The target was a DUF5680 domain-containing protein from Thermoplasmatales.

Target sequence: MDDNKLTKFLTSAKLNGYSSGNAYYKGKIAGTMEFSFKDGKLKYADIYSGTVSFIGQETVFENNIPQWGMVYYGAILDDSYDSKEVYDFLRSALRTMPESLPLRGNDVFSNNKFTYKNASEGDIGHFMGYEEIEEADNVIYEMHYSGGYII

Starting nanobody sequence: EVQLVESGGGVVQPGGSLRLSCAASGFTLSDYVNYWYRQAAGIERELIASIALLGFTNYVDSVKGRFTISRDNSENTMYLQMNSLRAEDTGLYYCAAFDFIAGVPPFSPEPDYWGQGTLVTVSS

Co-folded model of the target and the binder:
Amino acid sequence: MDDNKLTKFLTSAKLNGYSSGNAYYKGKIAGTMEFSFKDGKLKYADIYSGTVSFIGQETVFENNIPQWGMVYYGAILDDSYDSKEVYDFLRSALRTMPESLPLRGNDVFSNNKFTYKNASEGDIGHFMGYEEIEEADNVIYEMHYSGGYII
Amino acid sequence: EVQLVESGGGVVQPGGSLRLSCAASGFTLSDYVNYWYRQAAGIERELIASIALLGFTNYVDSVKGRFTISRDNSENTMYLQMNSLRAEDTGLYYCAAFDFIAGVPPFSPEPDYWGQGTLVTVSS
């Protein structure tokens, strides 16, 4: 799997995602939700549990053989915030996803209330990263992620 | 004020064509997955076509090759071109928008915004 092929496919999977009904469906493992996207020989799968706090993984397959993956854990840290409002903002931030590293959003994204920040080390083939949402310097959401090529 | 407004429904003979429009106001249509649904009398509403954020489209088998979904971002409007219409295509047609990006837990499997519907009648 070359990096350019992977990054184009990930961007497409995350932004063109669901085209036939519900975005996520009940996964085969009890208590999970699952989303998948196919384009030719490539498949993207995201499987997770939770809502206010959540844990999961993304995997890219070529010809049904896993090639790349990312694990993640995230949570809304302050229960005085409406989770829908926080996640609506998070979706806006993720629309700024850089084409060269389509893991999460760009470095910084803000509206009149929230600021999203994202930082990672490494590259598409081996990385770790962290994203957060703040209101007035109060961190209300965070997510840690890590992944790379699977051989 | 978020609105989706369908138009272009009407009465048409079998084999005919119609073009439906869905105009959005109060939000940017291309930030959402956009859908067309239809509902025949006494039946649950069914998804028939979709267009995603980057323009990828999908169709249910019963309309593939006959219907085409498209979006004009400058007009904030999407369309459904319906060709080779059949009696079974008769129904109320709704547009909908769903705020989806992979990697955020969805709150609901249902679209966020719905239009009021436009009636298509294919008379024999």

All structures and effects described here were predicted by a structural model and, though plausible, have not been verified by experiment.

The first candidate carried V104A, in the binder's CDR3 loop, and ranked worse than the starting design. Val104 had rested against Tyr87, Leu90 and Arg91 on a target helix. The mutant could not be placed reliably, but alanine was probably too small to fill that space.

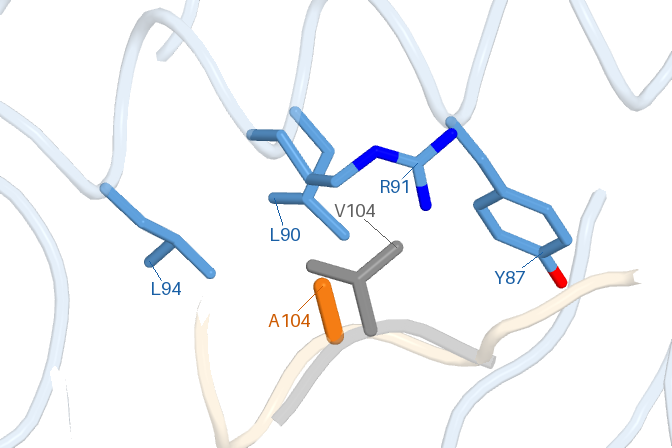
V104A beside target Tyr87, Leu90 and Arg91, with the old side chain in gray, the new one in orange and target residues in blue. In every panel, a dashed line is a polar contact in that particular model; the text follows the consensus of the predictions, so the two can differ.

With V104N at the same position, predicted affinity was essentially unchanged. Asparagine still met target Leu90 and Arg91 and exchanged Tyr87 for Leu94, while other binder contacts came and went. Asparagine is polar but close to valine in size, which suggested that fit mattered more here than hydrophobicity. The starting design remained the running best.

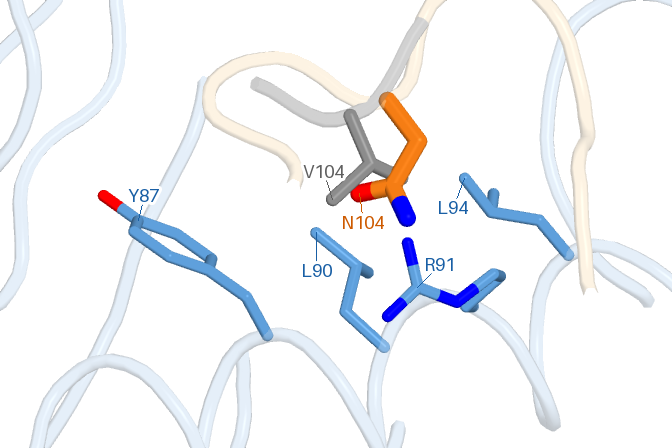
V104N with target Tyr87, Leu90, Arg91 and Leu94.

The CDR3 mutation I101L was predicted to impair binding. Ile101 had nestled among target Leu15, Arg91, Leu94 and Arg95. Leucine has the same volume but branches farther from the backbone, so shape may have been the problem, although there was no dependable structure to check.

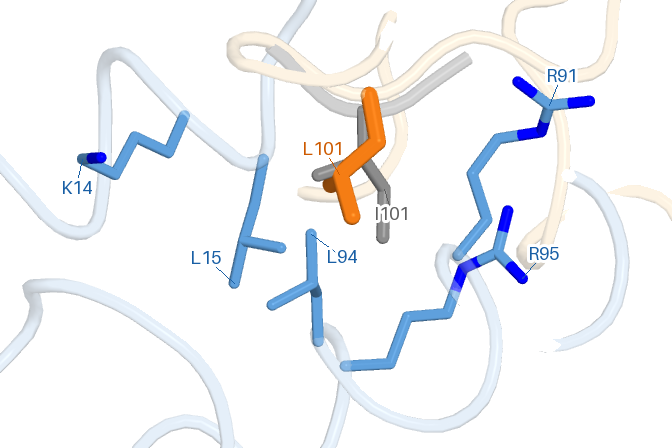
I101L amid target Leu15, Arg91, Leu94 and Arg95.

In CDR2, N58D left the ranking about where it was and was not kept. Binder Asn58 had touched target Ser19 and hydrogen-bonded to its backbone, whereas aspartate only grazed that residue. The bond apparently contributed little.

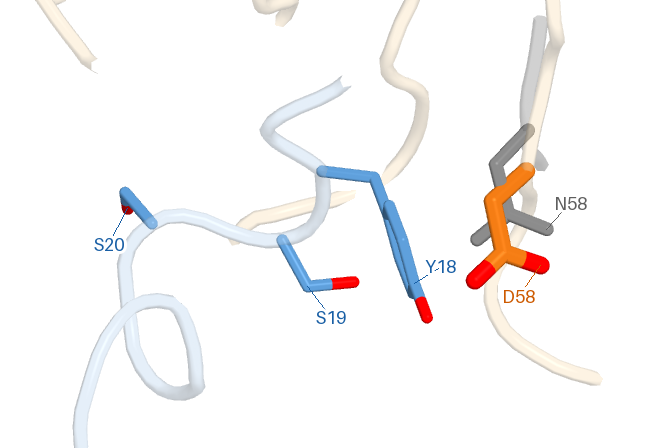
N58D near target Tyr18, Ser19 and Ser20.

The next candidate, V104Y, was strongly disfavored by the calculation. No trustworthy binding arrangement emerged. Where valine had fitted against target Tyr87, Leu90 and Arg91, a large aromatic ring probably had too little room.

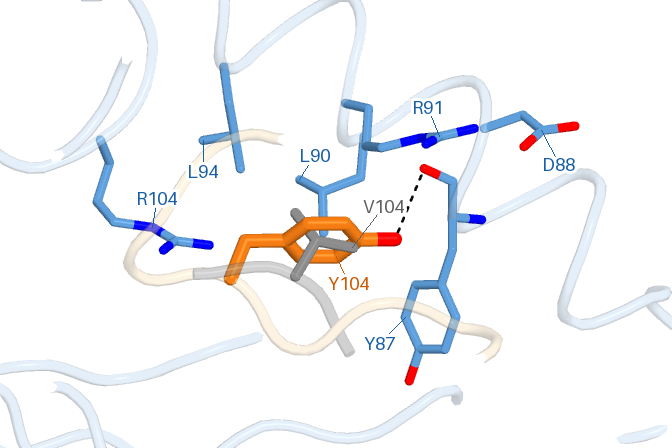
V104Y with target Tyr87, Leu90, Arg91 and Leu94.

N58S made no appreciable difference to predicted affinity, and the running best stood. Serine stayed in contact with target Ser19 but lacked asparagine's hydrogen bond to its backbone, further evidence that this bond was dispensable.

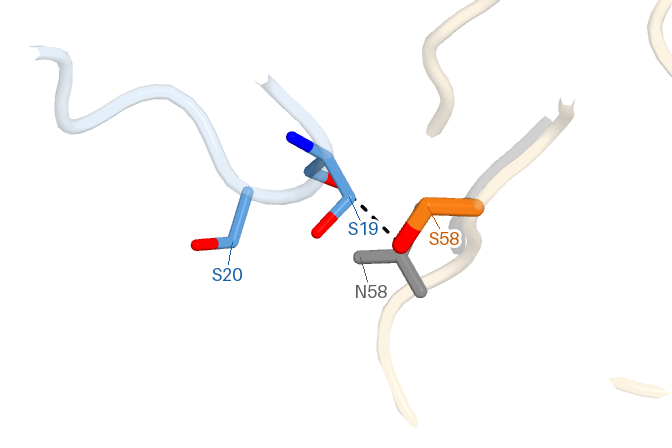
N58S beside target Ser19 and Ser20.

With F100S in CDR3, predicted affinity decreased. The binder's phenylalanine had lain against target Gly17, Tyr18, Tyr24 and Phe35, a largely aromatic patch. The mutant's placement was uncertain, but a small polar serine presumably could not cover that surface.

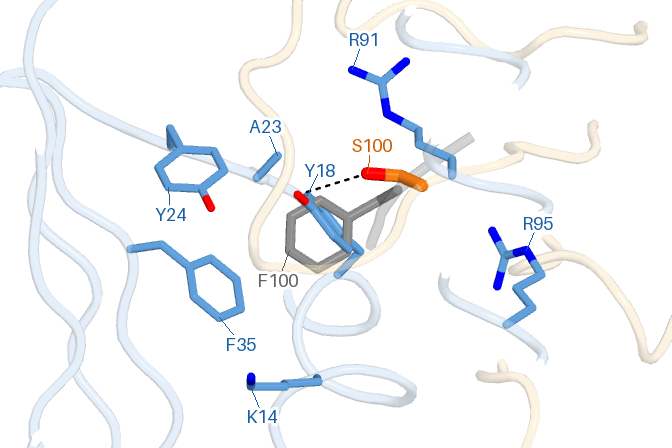
F100S among target Tyr18, Tyr24 and Phe35.

A candidate combining L53I in CDR2 with A102P in CDR3 ranked better and became the running best. Binder Ile53 preserved leucine's contact and backbone hydrogen bond with target Leu15. Pro102, like alanine, sat against target Lys14, Phe35 and Tyr44, though the backbone bond to Lys14 disappeared, and binder Pro105 newly reached target Thr51. Proline may have stiffened the loop in a useful shape, but neither mutation was tried alone, so neither could be given the credit.

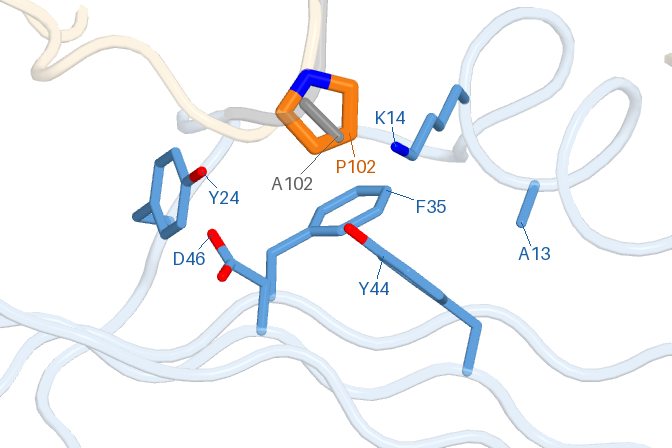
A102P with target Lys14, Phe35 and Tyr44.

On this new background, V104E was expected to reduce affinity sharply. Valine had been surrounded by target Tyr87, Leu90, Arg91 and Leu94, and the mutant yielded no reliable complex. Despite the nearby arginine, glutamate was probably too long, and its charge too costly to bury, at a site that had tolerated compact, neutral asparagine.

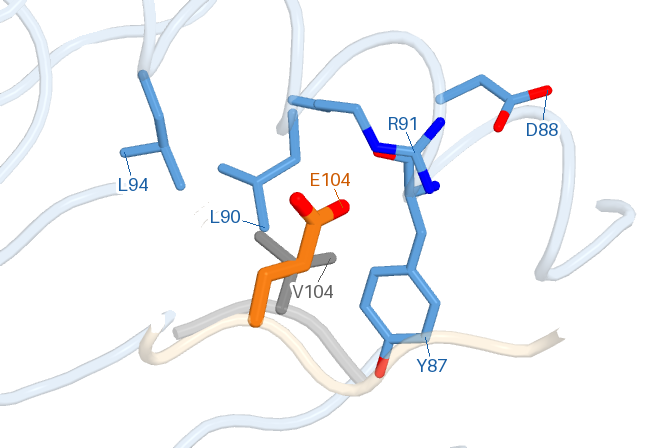
V104E with target Tyr87, Asp88, Leu90, Arg91 and Leu94.

D99N, in CDR3, was predicted to improve binding and was carried forward. Binder Asp99 had formed salt bridges with target Arg91 and Arg95, but also sat close to the target's negatively charged Asp88. Asparagine instead hydrogen-bonded to Asp88 and Arg95. Elsewhere, the backbone of binder Gly103 gained a bond to target Asp46, while that of binder Leu54 lost its bond to target Asn16. Relieving the repulsion plausibly outweighed losing the salt bridges, a reason to consider all of a charge's neighbors.

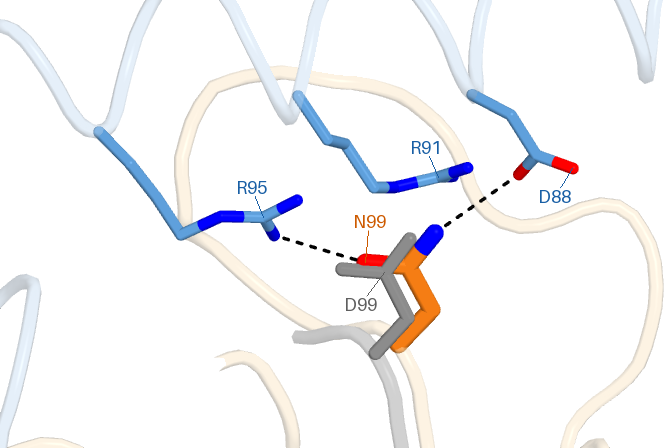
D99N beside target Asp88, Arg91 and Arg95.

The CDR3 mutation P106A ranked about level with the running best and was not adopted. Proline's packing against target Tyr24 and Tyr48 gave way to a backbone hydrogen bond with Tyr48, and binder Leu54 regained its bond to target Asn16. These gains and losses may have canceled out.

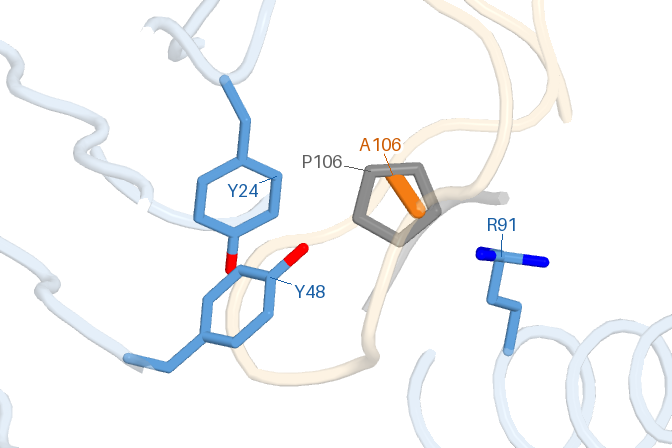
P106A near target Tyr24 and Tyr48.

Together, N99S and G103R in CDR3 ranked far worse. Binder Asn99 had bonded to target Asp88 and Arg95, and the backbone of binder Gly103 to target Tyr24, Asp46 and Arg104. Either set of bonds could have been disrupted, and this candidate, which gave no credible structure, could not separate the two effects.

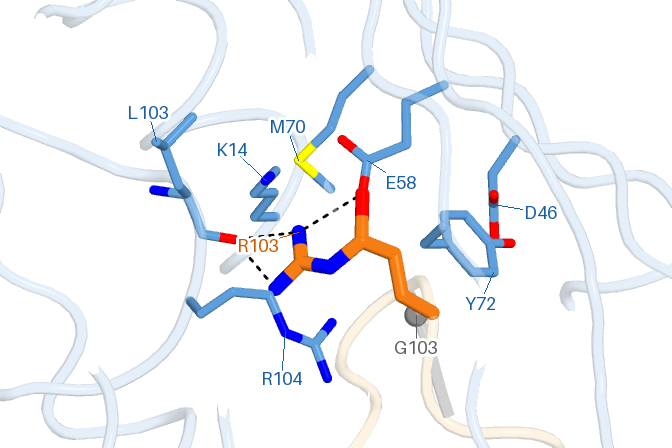
G103R with target Lys14, Asp46, Tyr72 and Arg104.

After A52V in CDR2, predicted affinity decreased steeply. Alanine had fitted against target Asn16, which valine hardly reached. Binder Ile53 and Leu54 both lost their backbone hydrogen bonds to target Leu15, and Ile53 no longer rested on it. The branched side chain seemed to have pushed this stretch of the loop away from the target.

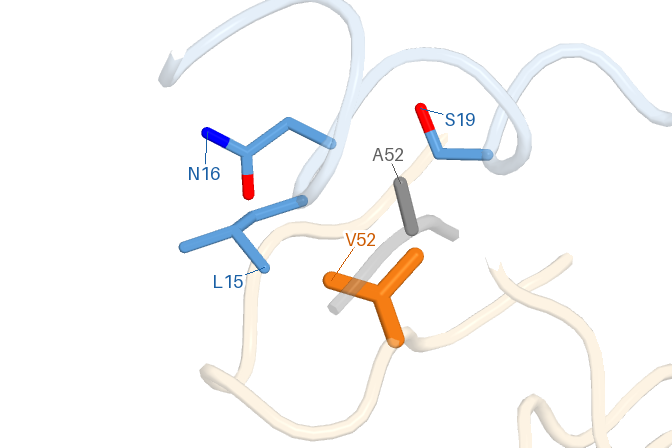
A52V beside target Leu15, Asn16 and Ser19.

G103R alone was heavily disfavored by the calculation, so it sufficed for a large loss without N99S, whose own effect remained unknown. The mutant could not be positioned with confidence. Glycine's flexibility and lack of a side chain had probably let its backbone approach target Tyr24, Asp46 and Arg104 in a way that arginine could not.

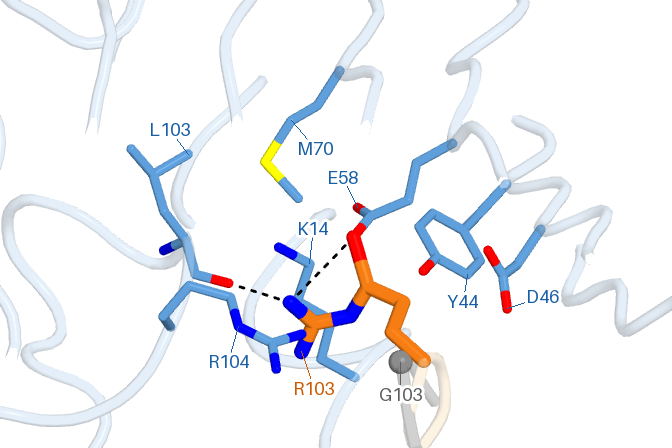
G103R with target Lys14, Tyr44, Asp46 and Arg104.

The F100W candidate was expected to reduce affinity. In the running best, binder Phe100 touched target Tyr24 and Phe35. Tryptophan kept those contacts and added target Ala23 and a backbone bond to target Arg95. Despite further gains elsewhere, binder Gly103 lost its bond to target Asp46. The larger ring may have shifted the loop, but the contacts did not clearly explain the result.

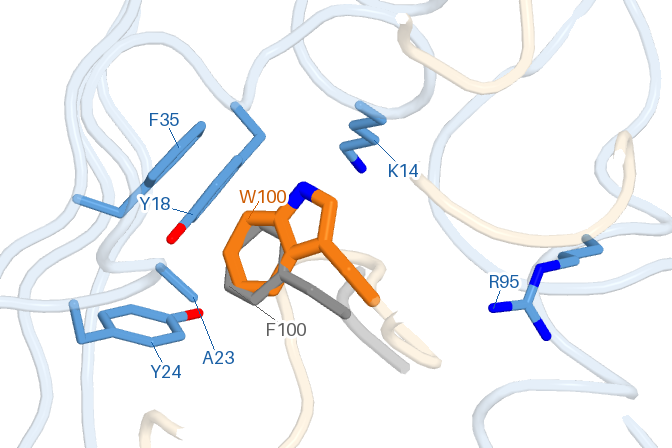
F100W among target Ala23, Tyr24, Phe35 and Arg95.

F56L, in CDR2, was favored by the calculation and joined the running best. Like phenylalanine, leucine lay against target Asn16 and Phe37 and bonded to Asn16 through its backbone. These unchanged contacts left the gain unexplained.

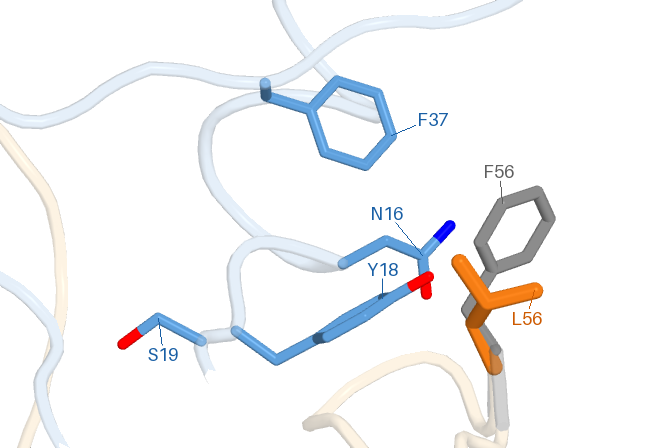
F56L near target Asn16 and Phe37.

The best design overall carried L53I, F56L, D99N and A102P. It ranked far better than the start, and its interface was predicted with moderate confidence.

Final sequence: EVQLVESGGGVVQPGGSLRLSCAASGFTLSDYVNYWYRQAAGIERELIASIAILGLTNYVDSVKGRFTISRDNSENTMYLQMNSLRAEDTGLYYCAAFNFIPGVPPFSPEPDYWGQGTLVTVSS

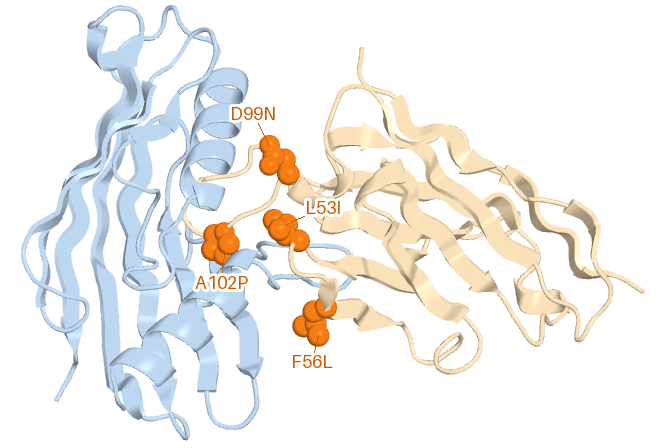
The whole final complex, with the target in pale blue, the binder in pale orange and side chains that differ from the start as orange spheres.

For this target, the predictions favored an interface carried by a closely fitted CDR3. On the binder, that meant neutral asparagine at 99 between opposite target charges, phenylalanine at 100 on the aromatic patch, isoleucine at 101, glycine at 103, and a compact residue such as valine or asparagine at 104 against the helix. In CDR2, they favored a small alanine at 52, backbone bonds from 53 and 54 to target Leu15, and leucine over phenylalanine at 56. Binder Ile53 and Pro102 were favored as a pair, while positions 58 and 106 tolerated the mutations tried.

The binder changes to avoid, according to the predictions, were added bulk at 52 or 103, a negative charge at 99 or 104, a very small or very large side chain at 100 or 104, and leucine's different branching at 101.